# A minibinder against a VRR-NUC domain-containing protein

The target was a VRR-NUC domain-containing protein from *Rhodothalassium salexigens* DSM 2132.

Target sequence: MTQRMTAAAFRTRFAAGQGGRRAGRGYTDREGPVHRAIMDYLRGLDAATGGDLLALHVPNGGHMNARYGAAVKAKGAMAGAPDILVLWAAPAGAAGVGWIEVKADRGRLSDSQRRFARRMEHLGVPLAVCRSVADAEAALTDWGVVTAPGEGGEPCAR

Starting binder: RAFIFTKDKMEEILDALKELKKAIISAKSSSSKDEDFFDDLFETLLEALFAISIIFAALRKNGGPSKDDLKDLMKALKEVFDLMFAQ

Computed backbone of the complex, before any changes:
């Protein structure tokens, strides 16, 4: 007889998502707020441009799907891949793709992350390490996804 | 030739994403619990993301992808990701 496994499992998973996972999240929480702020910025650009940009978070913990994602990221062609993939089709610039690795501290790229980054460099695919929304905006500006603010041009020559 | 190959590869990825979307929908509706099946779906998706990086690098050298083709690809990726991760 199923001991209400389904209902109990559902409640446990929901409660763990709210409370029981905090003890296990201490390490990732240092990057979590930065990652969320960057994703919110990117999603805001997506909305403001009407779909000229797509930001995809590659999952790496917390859920059953995230466990699968982490295992796949540890193997094969995606070993060392960053947390965020950005695709864009900006009206003024060329379409492209770029990777964003989120770091909350002075953490360095792991060996596998360095190998992935070197592979992307050989392919001409940009990859930026971002510790803030400002870093992400600078990366997107450098990639030509967004234009720098009008600070370079003064409005005043008449 | 190499630039035609890159265009054909983009279409292959788009088709694979559409099939991946169908597979995810079917797996969720069946209540089936085969972990190996979902592992295969995740691996397929991540390989597609890597292939996209390679194809875009190649397309950049040949004048870049069509904006419409890229938007189709972006929409397909978003749909797959929403089905797998965001609900």
């Amino acid at each position: 007889m199923t001991q209400r496994m389904t209902a109990a499992a559902f409640r446990t998973r929901f409660a763990a998502g709210q409370g029981g996972r905090r003890a296990g999240r201490g390490y990732t929480d240092r990057e979590g707020p930065v990652h969320r702020a960057i994703m919110d910025y990117l999603r805001g650009l997506d909305a403001a441009t009407g779909g000229d940009l797509l930001a995809l978070h590659v999952p790496n913990g917390g859920h059953m799907n995230a466990r699968y994602g982490a295992a796949v990221k540890a193997k094969g062609a995606m070993a060392g891949a960053p947390d965020i993939l950005v695709l864009w089709a900006a009206p003024a610039g060329a379409a492209g793709v770029g990777w964003i690795e989120v770091k909350a501290d002075r953490g360095r790229l792991s060996d596998s992350q360095r190998r992935f980054a070197r592979r992307m460099e050989h392919l001409g695919v940009p990859l930026a390490v971002c510790r803030s929304v400002a870093d992400a905006e600078a990366a997107l500006t450098d990639w030509g996804v967004v234009t720098a603010p009008g600070e370079g041009g003064e409005p005043c020559a008449r | 030739r190499a630039f035609i190959f890159t265009k054909d590869k983009m279409e292959e990825i788009l088709d694979a994403l559409k099939e991946l979307k169908k597979a995810i929908i079917s797996a969720k509706s069946s209540s089936s619990k085969d972990e190996d099946f979902f592992d295969d779906l995740f691996e397929t998706l991540l390989e597609a993301l890597f292939a996209i990086s390679i194809i875009f690098a190649a397309l950049r050298k040949n004048g870049g992808p069509s904006k419409d083709d890229l938007k189709d690809l972006m929409k397909a990726l978003k749909e797959v990701f929403d089905l797998m991760f965001a609900q």

All structures and effects described here were computed from models of the binding interface, and none was measured.

## Step 1: M84L

The mutation M84L, in the binder's third helix, was predicted to improve binding greatly. Met84 had made no lasting contact with the target, whereas Leu84 hydrogen-bonded through its backbone to target Tyr68. The binder also repositioned: its Glu43 gained a salt bridge to target Lys75 and its Ile52 reached Leu87, while contacts with target Met120, Ala89 and Ala95 were lost. Since a backbone bond does not require leucine, the benefit may have come from the new overall fit. This variant became the parent.

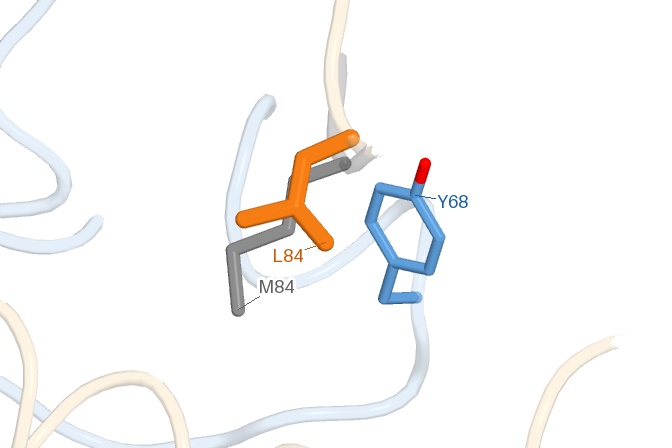
M84L near target Tyr68, with the old binder laid onto the new pose, the old side chain in gray, the new one in orange and target residues in blue. Only one of the repeated predictions is pictured each time, with dashes for its possible hydrogen bonds; the text counts only contacts that most of the models share.

## Step 2: E43T

E43T, in the second helix, was predicted to be neutral. Glu43 had rested against target Val72 and paired with Lys75; the shorter, uncharged threonine kept neither contact. The salt bridge evidently added little, as often happens when water competes for both charges. The parent was retained.

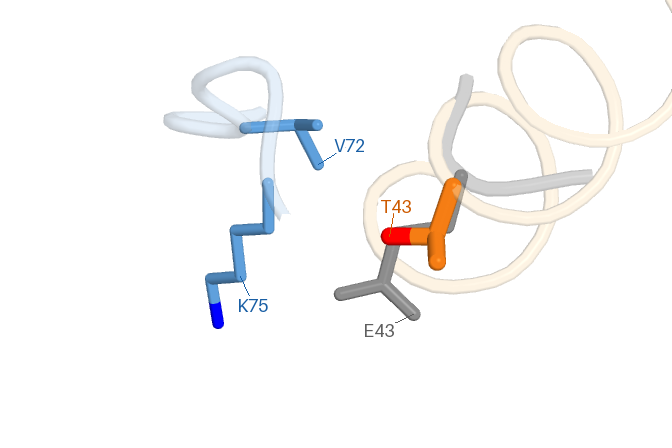
E43T with target Val72 and Lys75.

## Step 3: E35L

Predicted affinity was essentially unchanged by E35L, also in the second helix. Glu35 had only grazed target Ala7 and Gly69, and leucine settled more closely against Gly69. Elsewhere a contact with target Ala89 appeared, and those with Val72 and the Leu123 backbone disappeared. Glycine offers little surface to bury, which may explain why the hydrophobic side chain earned nothing. The mutation was not kept.

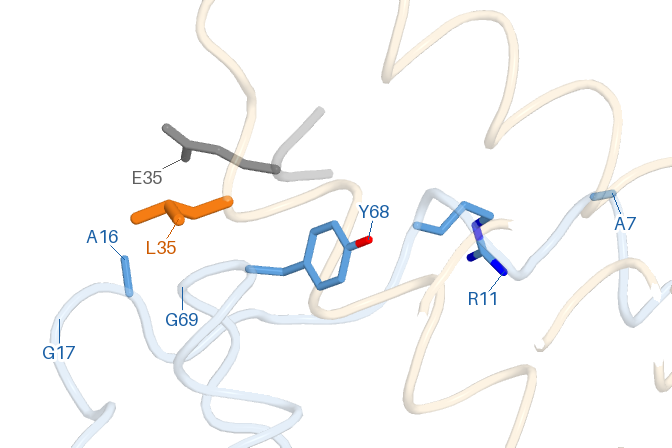
E35L with nearby target residues, including Ala7, Tyr68 and Gly69.

## Step 4: R60W and F85K

Together, R60W in the second helix and F85K in the third were predicted to be strongly deleterious. Arg60 had lain against target Gly96 and hydrogen-bonded to the Gly124 backbone; tryptophan lost that bond and leaned on Ala95. Phe85 had contacted target Met64, whereas lysine merely brushed Phe14. The binder moved, and its Ile52 left target Leu87. Either the lost hydrogen bond or the exchange of an aromatic ring for a charge could have been responsible, and the parent stood.

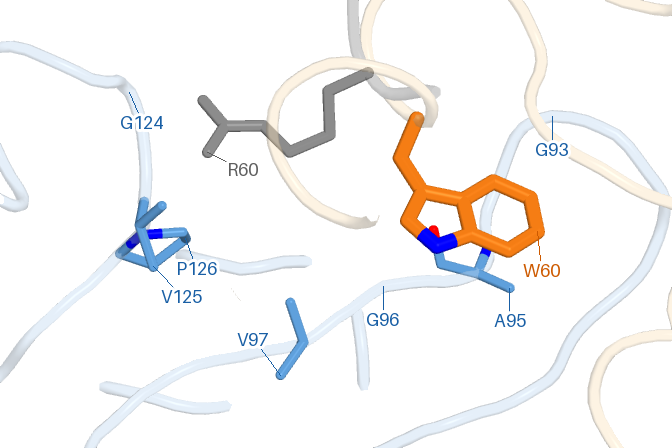
R60W with target residues including Ala95, Gly96 and Gly124.

## Step 5: F38Y and S53T

Predicted affinity was higher with F38Y and S53T, both in the second helix. Tyr38 kept the contact that phenylalanine had made with target Tyr68. Ser53 had only skimmed the target, but threonine nestled against Val97, Trp99 and Val125, and the adjacent binder residue Ile54 reached target Leu123. Threonine's extra methyl group plausibly filled space on this nonpolar surface, although neither mutation was tested alone. Both passed into the new parent.

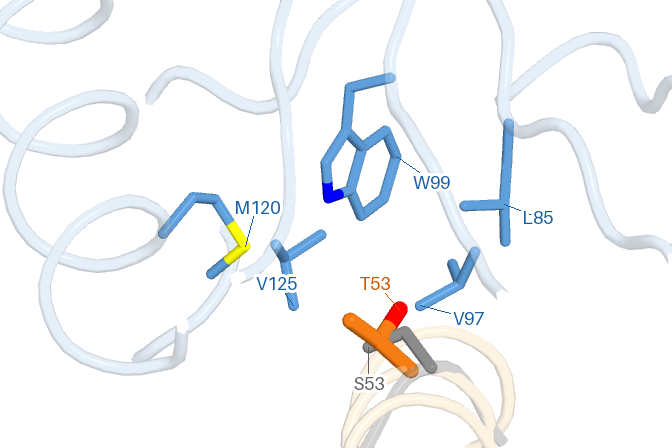
S53T with target Leu85, Val97, Trp99, Met120 and Val125.

## Step 6: M10Y

M10Y, in the first helix, had no appreciable effect on predicted binding. Neither methionine nor tyrosine engaged the target from this position. The binder shifted and its Leu46 met target Asn60, but to no net advantage, so the parent was unchanged.

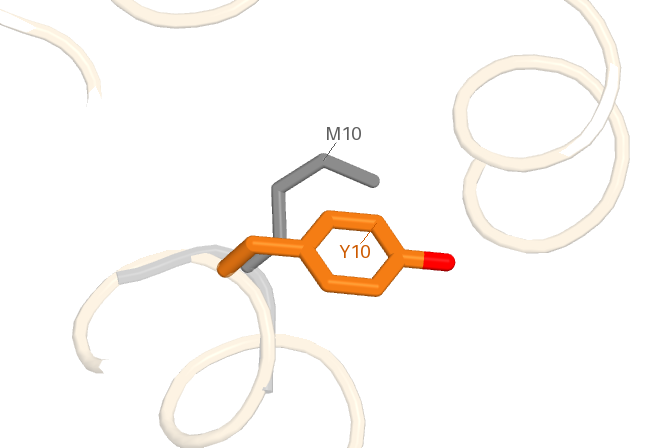
M10Y, with the old binder laid onto the new pose and no target residue close enough to draw.

## Step 7: L49I

The second-helix mutation L49I was predicted to be neutral. Leucine had contacted target Val58 and Leu85, while its β-branched isomer turned to Met78. Binder Asp39 gained a contact with target Val72, but binder Thr53 lost Trp99 and binder Lys78 lost its salt bridge to Asp46. One hydrophobic arrangement apparently served as well as the other, and Leu49 stayed.

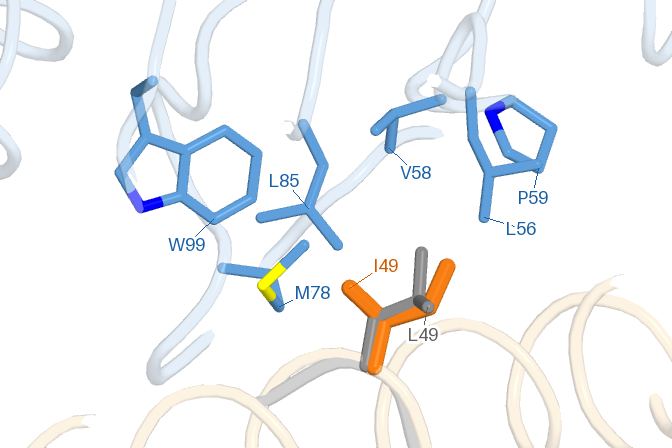
L49I with target residues including Val58, Met78 and Leu85.

## Step 8: E35K

Reversing a charge with E35K left predicted affinity about where it was. In this parent Glu35 lay against target Gly69, and lysine made only glancing contact with Gly69 and Ala71. With acidic, basic and aliphatic side chains all performing alike, position 35 seemed to contribute little. The parent was kept.

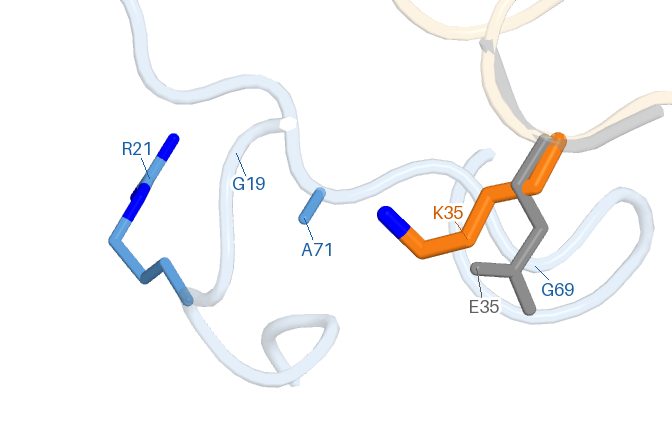
E35K near target Gly19, Arg21, Gly69 and Ala71, with the old binder laid onto the new pose.

## Step 9: I54H, F56A, K67I and L77V

The combination of I54H and F56A in the second helix with K67I and L77V in the third was predicted to impair binding severely. The variant could not be placed reliably on the target, so only the former contacts were informative. Ile54 had met target Leu123, Phe56 had covered Leu87, Gly96 and Val97, and Leu77 had touched Leu56. Lys67 had hydrogen-bonded to the backbone of target Ala90, Pro91 and Gly93. Losing hydrophobic bulk and a hydrogen-bond donor at once probably removed too much support, though no single mutation could be blamed. All were discarded.

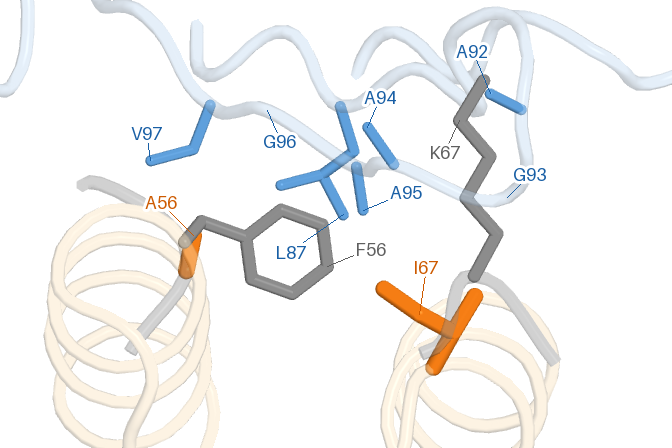
K67I and F56A with target Leu87 and the stretch from Ala92 to Val97.

## Step 10: G63P, G64A, P65V and L70I

G63P, G64A and P65V, in the loop between the second and third helices, were combined with L70I in the third helix and were predicted to be beneficial. The old loop residues had not engaged the target. Now Pro63 rested on target Gly93 and Ala94, with Ala64 and Val65 lightly touching Gly93. Ile70 fitted against Ala89, Gly93 and Ala95, where leucine had made only marginal contact.

The binder settled into a new position, in which its Arg60 formed a backbone-to-backbone hydrogen bond with target Ala95 and its Tyr38 left Tyr68. Replacing flexible glycines may have stiffened the loop, and the target's small side chains would allow it a close approach. The mutations were carried forward as a set, their separate contributions unknown.

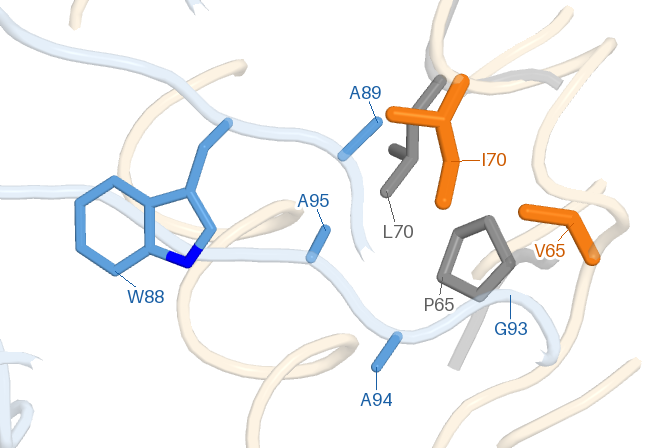
L70I and P65V with target Trp88, Ala89, Gly93, Ala94 and Ala95, with the old binder laid onto the new pose.

## Step 11: K33V, E35Y, Y38M and F50L

Predicted affinity hardly changed with K33V, in the loop before the second helix, plus E35Y, Y38M and F50L within that helix. Val33 reached target Phe10, and Tyr35 contacted Gln3 and Met5 and hydrogen-bonded to Arg13, where the old residues had been only loosely engaged. Met38 kept tyrosine's contact with Phe10 but traded Met5 for Phe14. Leu50 largely gave up phenylalanine's hold on target Ala77 and Met78. Gains near the target's N-terminus may have offset that loss, and the parent remained.

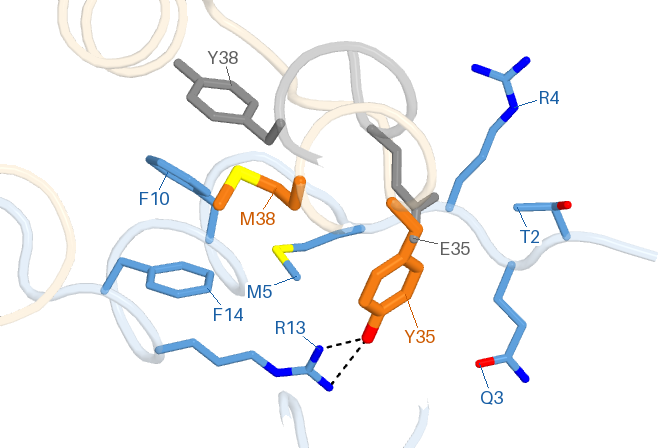
E35Y and Y38M with target residues including Gln3, Met5, Phe10, Arg13 and Phe14.

## Step 12: D39E

D39E, in the second helix, was predicted to be neutral. The longer glutamate reached target Val72, where aspartate had made no stable contact. As the binder shifted, it gained contacts with target Tyr68 and Asn65 and lost others with Val58 and Pro59. This looked like an even exchange, and Asp39 was retained.

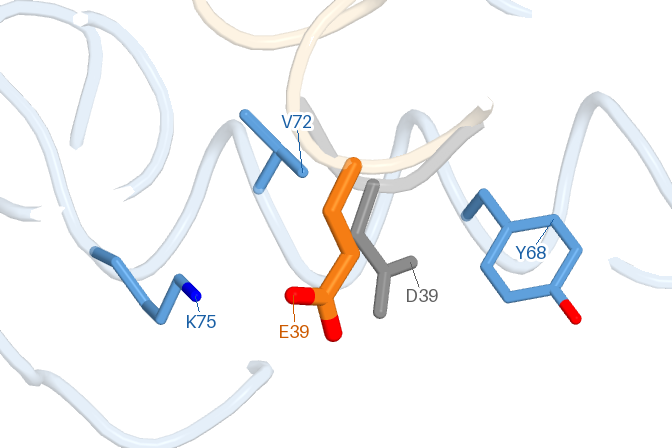
D39E with target Tyr68, Val72 and Lys75, with the old binder laid onto the new pose.

## Step 13: F42N, T53D, P63L and K67R

With F42N, T53D, P63L and K67R, predicted affinity was much lower. Phe42, in the second helix, had spanned target Phe14, Pro59 and Val72, of which asparagine kept only Pro59. Asp53 lost threonine's contacts with Val97 and Val125, and Leu63 lost proline's with Gly93 and Ala94. Arg67 preserved lysine's salt bridge to target Asp52 and hydrogen-bonded to the Ala89 backbone. The binder moved and its Ile52 left target Leu87. Placing polar groups against nonpolar surfaces was a likely cost, though not an isolated one. The parent was kept.

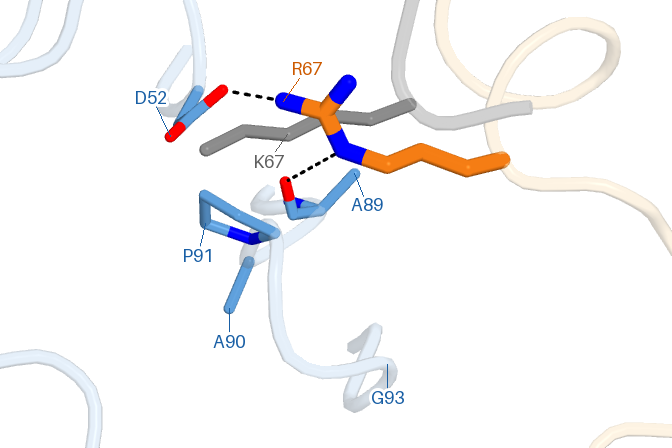
K67R with target Asp52, Ala89, Ala90, Pro91 and Gly93.

## Step 14: E35Y, T53L, R60I and F81V

A variant carrying E35Y, T53L, R60I and F81V was predicted to impair binding greatly, and it yielded no trustworthy model of the complex. In the parent, Glu35 was peripheral, Thr53 sat against target Val97 and Val125, and third-helix Phe81 lay on Leu56. Arg60 ran along target Ala95 and Gly96 and hydrogen-bonded to the Trp143 backbone. Leucine may have crowded position 53, isoleucine lacks arginine's polar reach, and valine is much smaller than phenylalanine. Tyr35, tolerated in step 11, was the least likely cause. Nothing was carried forward.

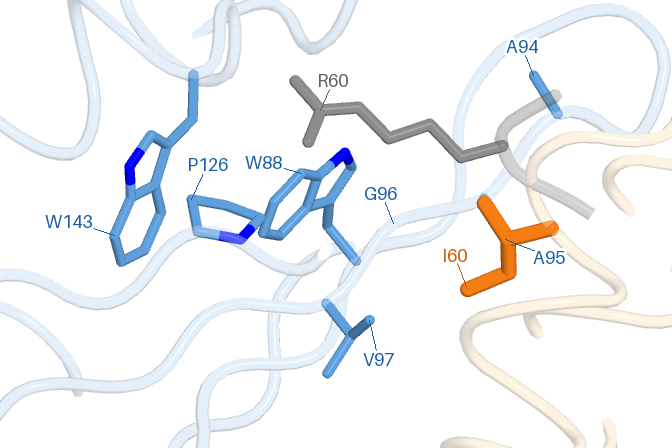
R60I with target residues including Ala95, Gly96 and Trp143, with the variant laid onto the earlier design's pose.

## Step 15: D15S

D15S, in the first helix, made no real difference to predicted binding. Neither side chain contacted the target. The backbone hydrogen bond between binder Arg60 and target Ala95 disappeared without evident penalty, suggesting that it was not essential. The parent stood.

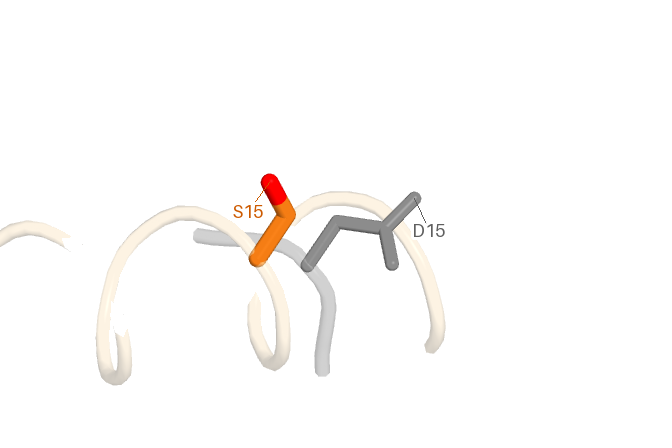
D15S, with no target residue close enough to draw.

## The final design and the target's preferences

The best design came from step 10 and carried F38Y, S53T, G63P, G64A, P65V, L70I and M84L. Its interface was modelled with confidence, and its predicted affinity was far higher than that of the starting binder.

Final binder: RAFIFTKDKMEEILDALKELKKAIISAKSSSSKDEDFYDDLFETLLEALFAITIIFAALRKNPAVSKDDIKDLMKALKEVFDLLFAQ

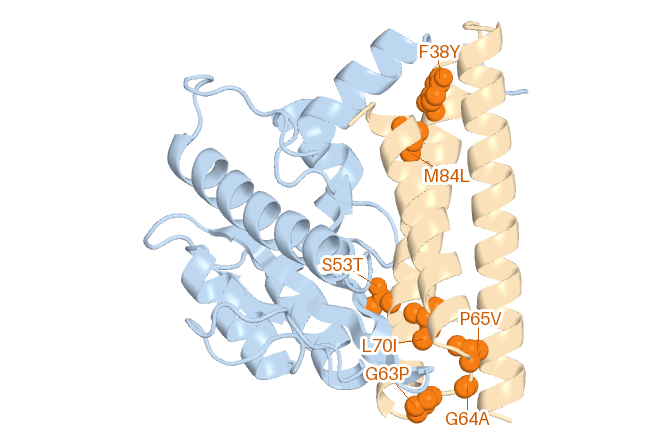
The final complex, with the target in pale blue, the binder in pale orange and the side chains that differ from the start as orange spheres.

The predictions favored a broad hydrophobic face on the binder's second and third helices. Binder Ile52, Phe56, Met74, Leu77 and Phe81 covered the target strands bearing Leu54, Leu56, Leu87 and Val97. Binder Tyr38, Phe42, Leu84 and Phe85 gathered around target Phe10 and Phe14, while Leu46, Leu49 and Phe50 met Met78.

Closer fits appeared to call for compact side chains: threonine at binder position 53, against target Val97 and Val125, and Pro63 and Ile70 beside target Gly93 to Ala95. Long basic residues suited binder positions 60, 67 and 71, where they could reach target backbone groups or Asp52. Positions 10, 15, 35, 39 and 43 were indifferent to the single mutations tried.

The predictions disfavored combinations that shrank the hydrophobic residues or made them polar, put aspartate or leucine at position 53, or replaced Arg60. Because those changes always came in groups, each is a risk to avoid rather than a separately established cause.